# A nanobody against a DUF4280 domain

The site on this DUF4280 domain-containing protein from Actinomycetes has no charged side chain to pair with. It is made of loops and short stretches of strand, where greasy side chains sit among glycines, prolines and a few neutral polar groups. A nanobody has to cover the grease while satisfying the polar atoms it buries, backbone included. Every structure and binding effect here is computed, and none is measured.

Target sequence: MPGYLLTTATVATCPHGGSASFTASQDRVLADGAPVLVVSDSTTIAGCPFMVGNVASPCTTVRWQAPAVRVTAGDPVLLDTSVGLCLSAASAPQGTLQISTNQSKVEGT

Starting nanobody: QVQLQESGGGLVQAGGSLRLSCAASGRTDSIDVMGWFRQAPGKEREFVAAVFWIGGTTYYADSVKGRFTISRDNAKNTVFLQMNSLKPEDTAVYYCAGARLGSNLTSESDYDYWGKGTQVTVSS

Here is the predicted structure of the unmutated complex.
Amino acid sequence: MPGYLLTTATVATCPHGGSASFTASQDRVLADGAPVLVVSDSTTIAGCPFMVGNVASPCTTVRWQAPAVRVTAGDPVLLDTSVGLCLSAASAPQGTLQISTNQSKVEGT
Amino acid sequence: QVQLQESGGGLVQAGGSLRLSCAASGRTDSIDVMGWFRQAPGKEREFVAAVFWIGGTTYYADSVKGRFTISRDNAKNTVFLQMNSLKPEDTAVYYCAGARLGSNLTSESDYDYWGKGTQVTVSS
Repeated sequence: MPGYLLTTATVATCPHGGSASFTASQDRVLADGAPVLVVSDSTTIAGCPFMVGNVASPCTTVRWQAPAVRVTAGDPVLLDTSVGLCLSAASAPQGTLQISTNQSKVEGT
Repeated sequence: QVQLQESGGGLVQAGGSLRLSCAASGRTDSIDVMGWFRQAPGKEREFVAAVFWIGGTTYYADSVKGRFTISRDNAKNTVFLQMNSLKPEDTAVYYCAGARLGSNLTSESDYDYWGKGTQVTVSS
């Protein structure tokens, strides 16, 4: 299933409104002028306000699934069809990353 | 639109068990979490349990922890609430609810979709 490559310029949030920050492990392979992200790259979330009752449970990191099958930049690249699990500090999945802005020029499988 | 349909309510003696089901239909891709709330006569509606659709993380109200189990069937867009060791205090109308985005899992105002409710009555 084709999808558009995610890059360091991708804008995404957790379902609760926390902002994602991407760290690319390489800067040689670009899409629309920005380094592409791979499945092993670190993605962190800041500012997530999620609560369970009176106890804060903010999303802090992302665990990626379903990266590209054919396209790599050392590791498989991430696509807008990939699934980013938003994790609490206890590594509990609390939703999936929501991509609001991404480049629309470079597709992969 | 999303429609939620509860089933499985009824009358049961204290110490017994019931299993509630909630089937989601329509544009279910707009739901990240599904859960159960309940409202006893003369009381405000309160959170019971929730499960995240992706990843399967669950949360429970303290009053039901250890007795109730929430689960999901991804293929059928269905959530279940297994209620064991039922007490008369569990008597309520149980509502299925779904949410896409929300800042507090136990706040009913953060849930976008609601079922019509199913009555659970626990006799002593």

Numbering is sequential along each chain, with no antibody scheme applied. At the start, CDR3 runs along the target's Phe50–Gly53 loop, with Ser103 and Leu105 hydrogen-bonded backbone to backbone with the target's Met51. CDR2 lies against the target's Leu85 and Pro93–Gly95. Each step mutates the reference, meaning the best nanobody so far, and is compared with it.

## The CDR3 edge and its flanks

Step 1, Ile54Gly with Ser103Met and Thr106His, seems to disfavor complex formation in the model. The variant has no trustworthy placement, so its contacts cannot be read. It gives up the side chains that covered the target's Leu85 and Val52, but no single mutation can be blamed.

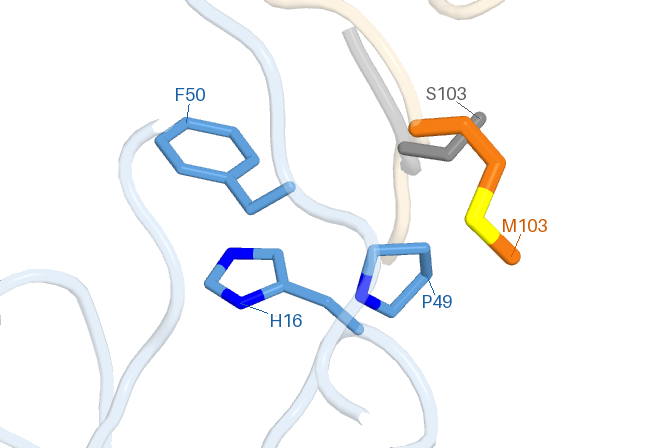
Ser103Met near the target's His16, Pro49 and Phe50, with the old side chain gray, the new one orange and target residues blue. Dashes in these pictures mark polar contacts in a single prediction; a bond that most other predictions lack is treated as absent in the text.

In step 2, predicted affinity for the Ser103Ile variant goes up. Serine offered only its backbone bond to the target's Met51. Isoleucine keeps that bond and adds packing against the target's His16 and Pro49, while Asn104 settles against target Gly53. A branched hydrocarbon probably suits this ledge by burying surface that serine left open. This variant becomes the reference.

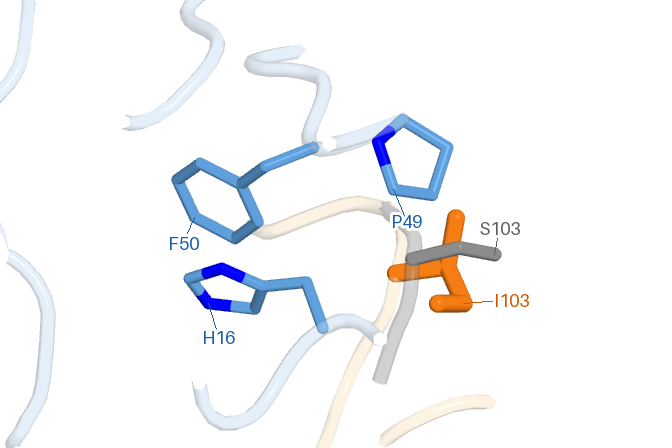
Ser103Ile with the target's His16, Pro49 and Phe50.

Step 3 pairs Asp32Glu with Thr106Phe, and the calculation places it above the reference. Asp32 in CDR1 had no lasting contact. One methylene longer, glutamate lies against the target's Pro15, Gly95 and Thr96, and hydrogen-bonds to Gln98 and to both backbone and side chain of Thr96. Phe106 still covers the target's Val52 and Gly53 but loses threonine's hydrogen bond, and Ile103 slips off target His16. The glutamate's reach is the likelier explanation, though it is not isolated. Both mutations carry forward.

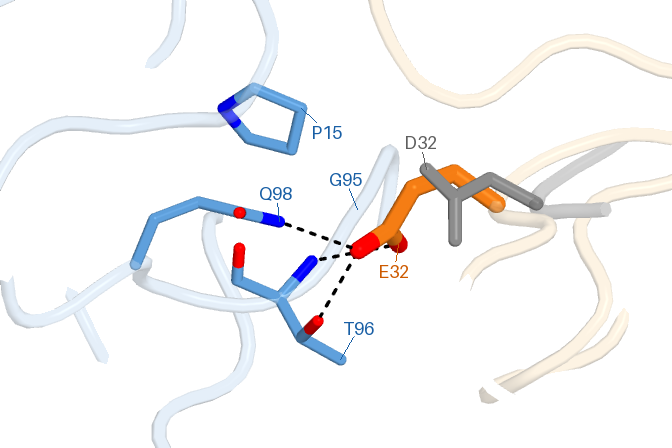
Asp32Glu with the target's Pro15, Gly95, Thr96 and Gln98.

What Ile54Phe, Gly102Ser and Ile103Val do in step 4, basically, is reduce predicted binding. Phe54 keeps the target's Thr96 but loses Leu85. Ser102, like the glycine, only grazes the target, and Val103 retains isoleucine's contacts. Uncovering Leu85 may be the cost, but the three effects cannot be separated.

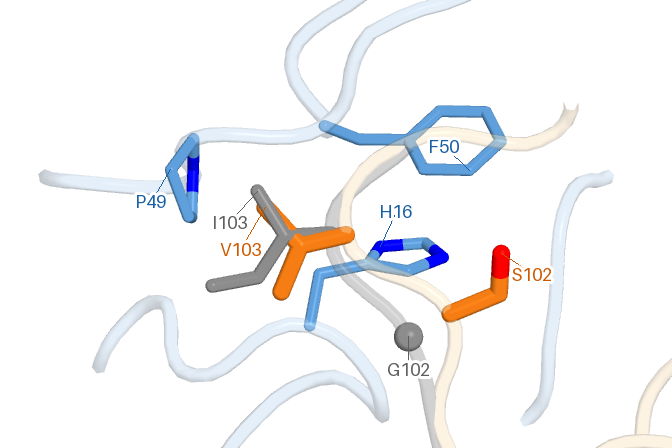
Ile103Val and Gly102Ser with the target's His16, Pro49 and Phe50.

## Around the target's His16 and Pro93

The bottom line on step 5, Val33Tyr with Gly55Tyr and Arg100Val, is improved predicted binding. Val33 had no stable partner, whereas Tyr33 rests on the target's Gln94 and hydrogen-bonds to its backbone and to His16. Gly55 merely brushed the target's Pro93, and Tyr55 covers both that ring and Leu85. The nanobody's Phe52 trades target Phe50 for Leu85 and Pro93, as Ile54 withdraws from Leu85 and Thr96. Arg100 was by now only skimming target Pro15, and valine makes no regular contact. The tyrosines plausibly fill space that small residues left empty. All three mutations enter the reference.

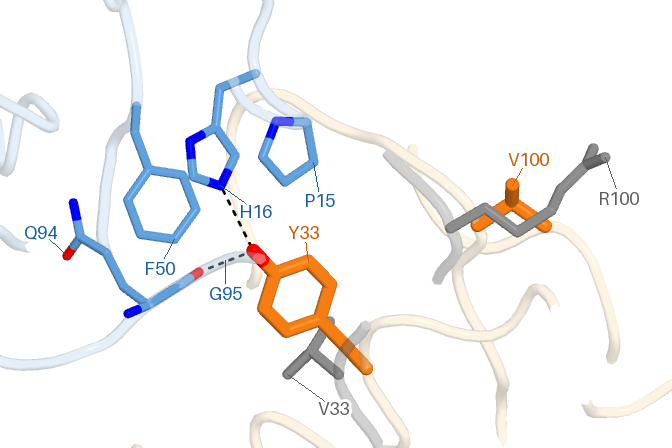
Val33Tyr and Arg100Val with the target's Pro15, His16, Phe50, Gln94 and Gly95.

Step 6, Tyr33His with Tyr55Ile, appears to disfavor the modelled complex strongly. No reliable docking emerges. Histidine may be too short to link the target's His16 and Gln94, and isoleucine offers Pro93 no flat face, but either loss could be responsible.

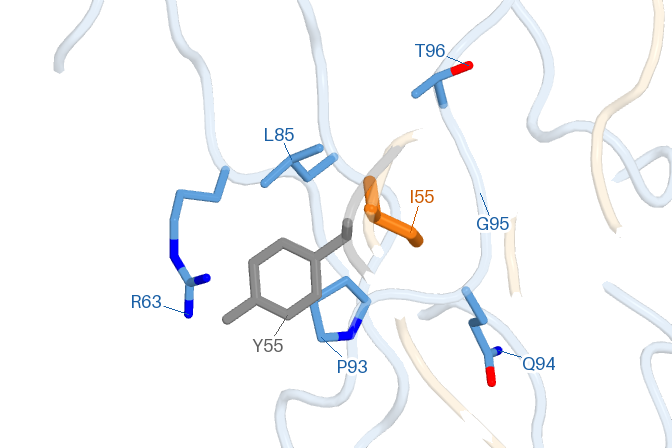
Tyr55Ile with the target's Leu85, Pro93, Gln94 and Gly95.

## Loop residues in CDR3 and CDR1

In step 7, predicted affinity for the Asn104Lys variant drops sharply. Lysine still lies against the target's Met51 but loses asparagine's hydrogen bond to the Gly53 backbone. Farther away, the nanobody's Glu32 lets go of target Gln98. In this loop context, the lysine apparently brings nothing to make up for the lost bond.

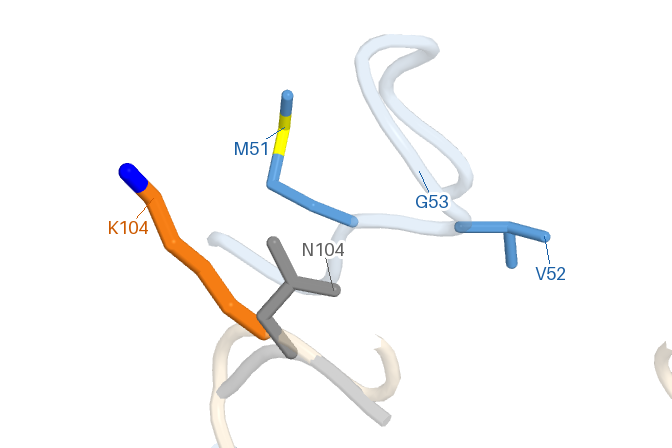
Asn104Lys with the target's Met51, Val52 and Gly53.

Step 8, Asp29Ser, comes out roughly level with the reference in the calculation and is not kept. Neither CDR1 side chain holds on to the target. The bond from Glu32 to target Gln98 disappears here too, so its loss alone is unlikely to explain step 7.

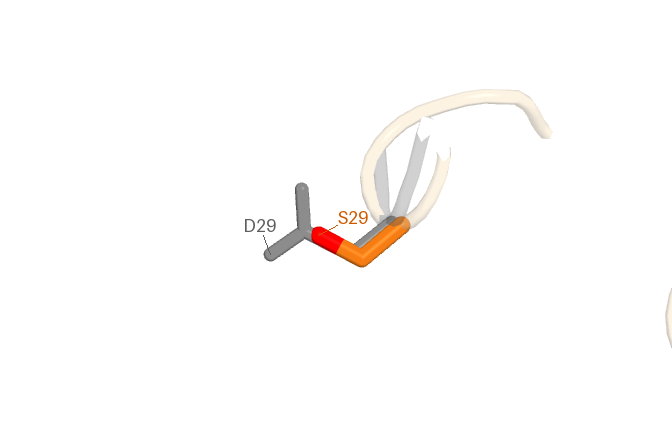
Asp29Ser, with no target residue near enough to be drawn.

## The aromatic face and the adjoining loop

What Tyr33Arg does in step 9 is cut predicted binding severely. The model finds no convincing arrangement for the complex. This single mutation isolates position 33: arginine can donate hydrogen bonds, but a flexible cation seems a poor substitute for a rigid, neutral ring between the target's His16 and Gln94.

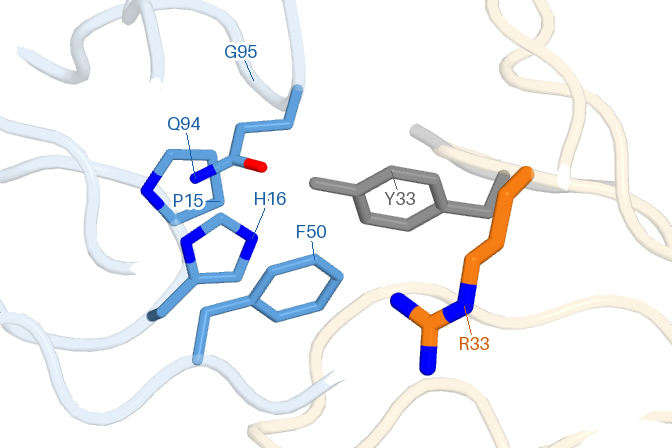
Tyr33Arg with the target's Pro15, His16, Phe50, Gln94 and Gly95.

For step 10, Tyr33Gln with Phe52His and Ile103His, the bottom line is much poorer predicted binding. The pose is too uncertain to interpret. Side chains that lay on the target's Gln94, Pro93 and Pro49 all become more polar, which probably makes them costlier to bury.

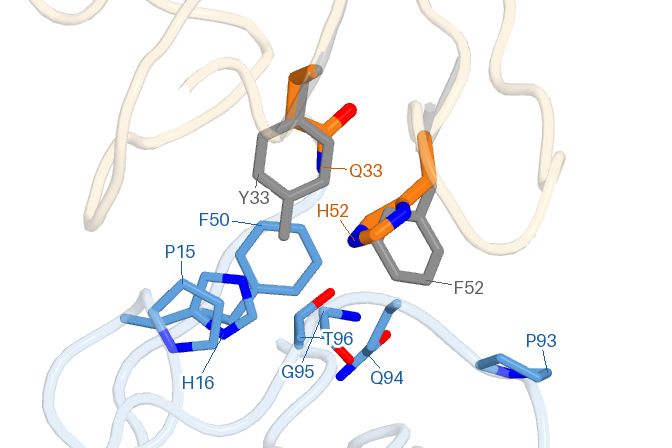
Phe52His and Tyr33Gln, laid onto the reference's pose, with the target's His16, Phe50, Pro93 and Gln94.

Step 11, Ile54Leu with Tyr59Phe and Leu105Phe, seems to weigh heavily against complex formation in the model. Again there is no dependable placement. Ile54 was peripheral, Tyr59 leaned on the target's Val52, and Leu105 on Phe50. A ring at 105 might crowd the backbone pairing with target Met51, but the contacts cannot settle this.

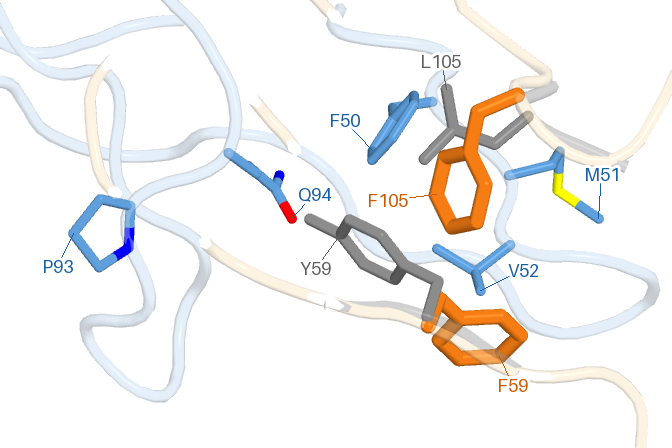
Tyr59Phe and Leu105Phe, laid onto the reference's pose, with the target's Phe50, Met51, Val52 and Gln94.

In step 12, predicted affinity for the Phe52Met, Ile103Pro and Phe106Trp variant falls steeply. Met52 keeps the target's Gln94 and Gly95 but misses Leu85 and Pro93. Pro103 preserves the backbone bond yet leaves target Pro49, and Trp106 reaches nothing that phenylalanine did not. Asn104 also loses its hold on the target loop. The overall loss of packing probably outweighs small gains elsewhere.

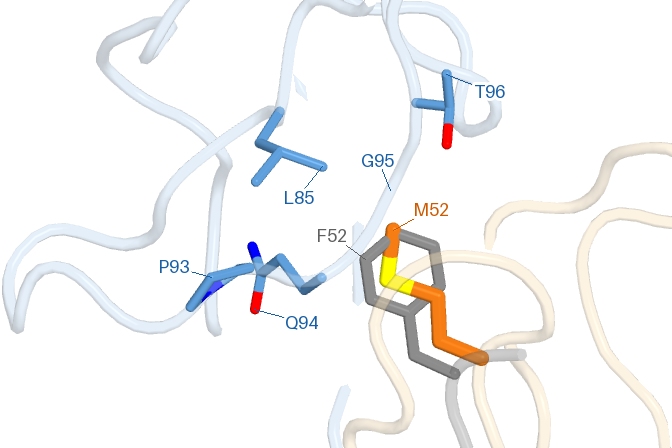
Phe52Met with the target's Leu85, Pro93, Gln94 and Gly95.

Step 13 combines Tyr55Gly, Ile103Gly and Phe106Thr, and its computed standing is far below the reference. The glycines leave the target's Leu85, Pro93 and Pro49 less covered. Glu32 loses its bonds to the side chains of target Thr96 and Gln98, and Tyr33 its bond to His16. Thr106 regains the bond to target Gly53 and the backbone pairing survives, which suggests that these bonds need the surrounding packing.

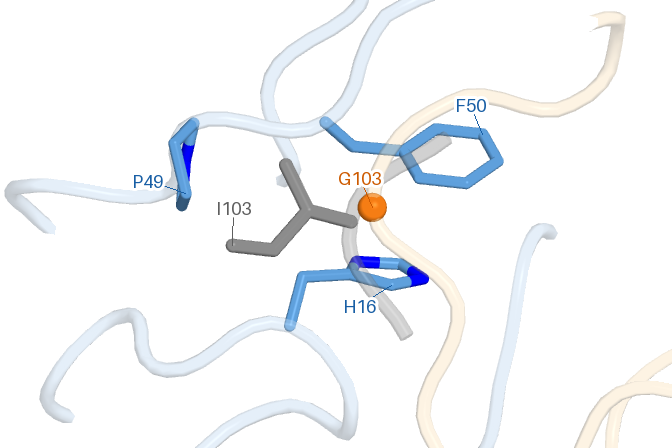
Ile103Gly with the target's His16, Pro49 and Phe50.

The predicted effect of step 14, Tyr33Trp with Phe52Lys and Tyr59Asn, is greatly reduced binding. No credible pose results. Tryptophan lacks tyrosine's hydroxyl, lysine puts a charge where a ring met the target's Leu85 and Pro93, and asparagine offers Val52 little surface. Any of these could contribute.

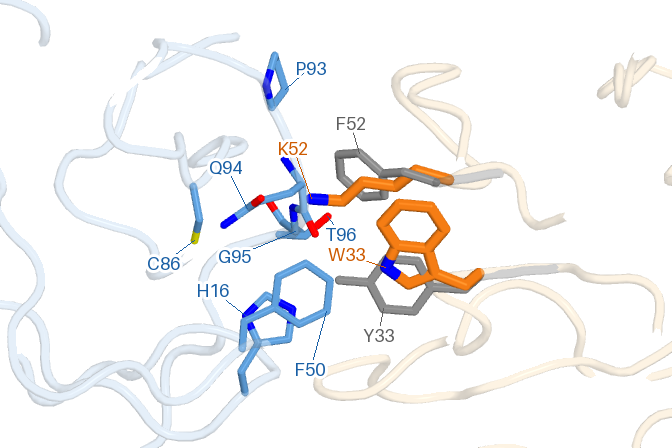
Phe52Lys and Tyr33Trp, laid onto the reference's pose, with the target's His16, Phe50, Pro93 and Gln94.

## CDR3 and the neighboring loops

The verdict on step 15, Gly102Pro with Asn104Lys and Ser107Asp, is improved predicted binding. The contacts do little to explain it. Pro102 skims the target as glycine did, position 107 stays off it, and Lys104 again keeps target Met51 while losing the Gly53 bond. Tyr33 shifts its packing from the target's Gln94 to Phe50. Since lysine alone fared badly in step 7, its companions must matter: proline may stiffen the loop, or aspartate may balance the charge. All three carry forward.

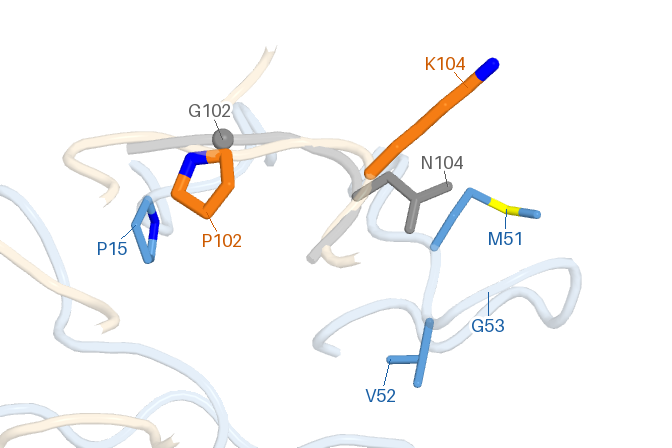
Asn104Lys and Gly102Pro with the target's Pro15, Met51, Val52 and Gly53.

Step 16, Phe52Leu with Thr57Tyr and Lys104Ala, seems to disfavor the predicted complex markedly. Leu52 falls short of the target's Leu85, and Ala104 scarcely reaches Met51. Tyr57 swaps a hydrogen bond to the target's Pro93 backbone for packing on Ala92 and Pro93. Tyr59 picks up that bond, but Tyr55 leaves Pro93 and Glu32 loses a bond to target Thr96. The new ring may be displacing its neighbor.

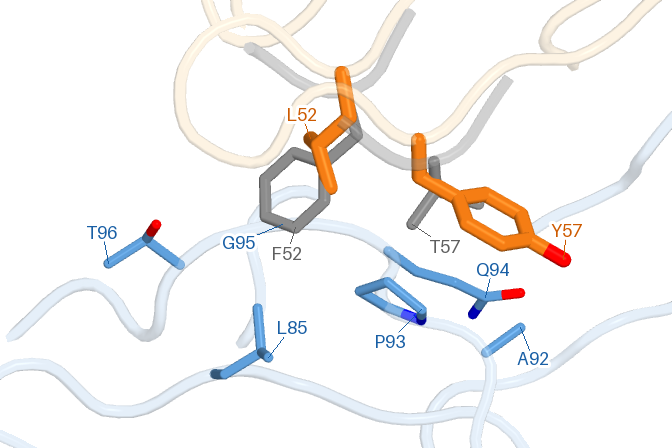
Phe52Leu and Thr57Tyr with the target's Leu85, Ala92, Pro93 and Gln94.

In step 17, predicted affinity for the Glu32Asp, Tyr55Gly and Phe106Thr variant goes far down. Aspartate carries the same charge but makes none of glutamate's bonds to the target's Thr96 and Gln98, which points to length as the requirement. Without the ring at 55, neither that position nor Phe52 covers target Leu85, and Tyr33 loses its bond to His16. Threonine's restored bond to target Gly53 does not compensate.

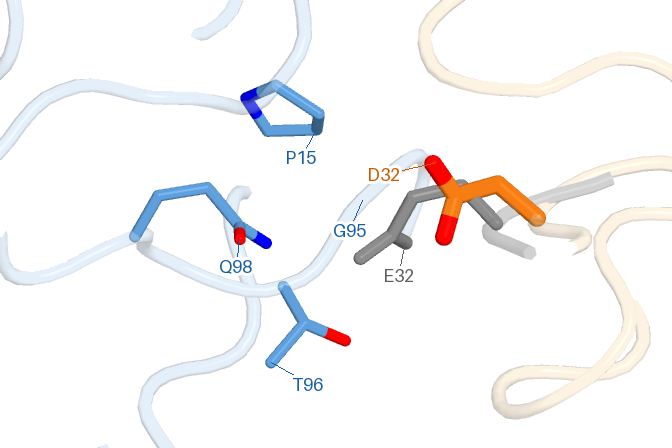
Glu32Asp with the target's Pro15, Gly95, Thr96 and Gln98.

Step 18, Leu101Tyr with Leu105Val, is computed to lie far below the reference. Val105 keeps leucine's contacts and adds the target's Val52, while Tyr101 retains Pro15 but loses Gln98. Meanwhile Glu32 loses its bonds to target Thr96, and Tyr33 its bond to His16. The bulkier residue at 101 may be unseating CDR1, though neither mutation is tested alone.

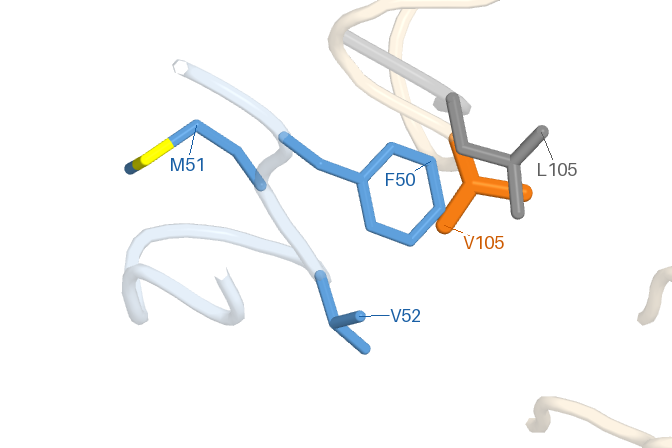
Leu105Val with the target's Phe50, Met51 and Val52.

## The assembled interface

The best design overall is the reference from step 15, with a confidently modelled interface and far better predicted binding than the start. It carries Asp32Glu, Val33Tyr, Gly55Tyr, Arg100Val, Gly102Pro, Ser103Ile, Asn104Lys, Thr106Phe and Ser107Asp.

Final nanobody: QVQLQESGGGLVQAGGSLRLSCAASGRTDSIEYMGWFRQAPGKEREFVAAVFWIYGTTYYADSVKGRFTISRDNAKNTVFLQMNSLKPEDTAVYYCAGAVLPIKLFDESDYDYWGKGTQVTVSS

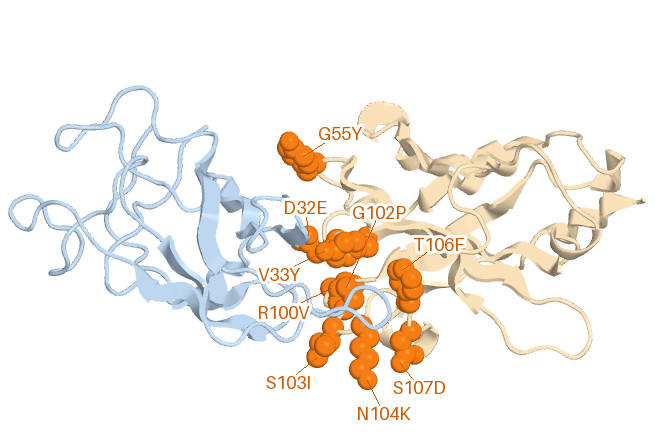
The whole final complex, with the target pale blue, the nanobody pale orange and the side chains that differ from the start as orange spheres.

The predictions favor a CDR3 that pairs its backbone with the target's Met51 and surrounds that pairing with hydrophobic side chains: Ile103 on the target's Pro49, Leu105 on Phe50, and Phe106 on Val52 and Gly53. In CDR2 they favor rings at 52 and 55 over the target's Leu85 and Pro93, with a compact Thr57 bonding to the Pro93 backbone. In CDR1 they favor a glutamate at 32, long enough to reach the target's Thr96 and Gln98, and a tyrosine at 33 linking His16 to the Gln94 backbone. The nanobody's Leu101 sits alongside, on the target's Pro15 and Gln98.

The same predictions argue against arginine at 33, and against Lys104 without the accompanying changes at 102 and 107. Less directly, since these mutations came in groups, they discourage any other replacement of Tyr33, small or polar residues at 52, 55 and 103, and extra bulk at 57 or 101.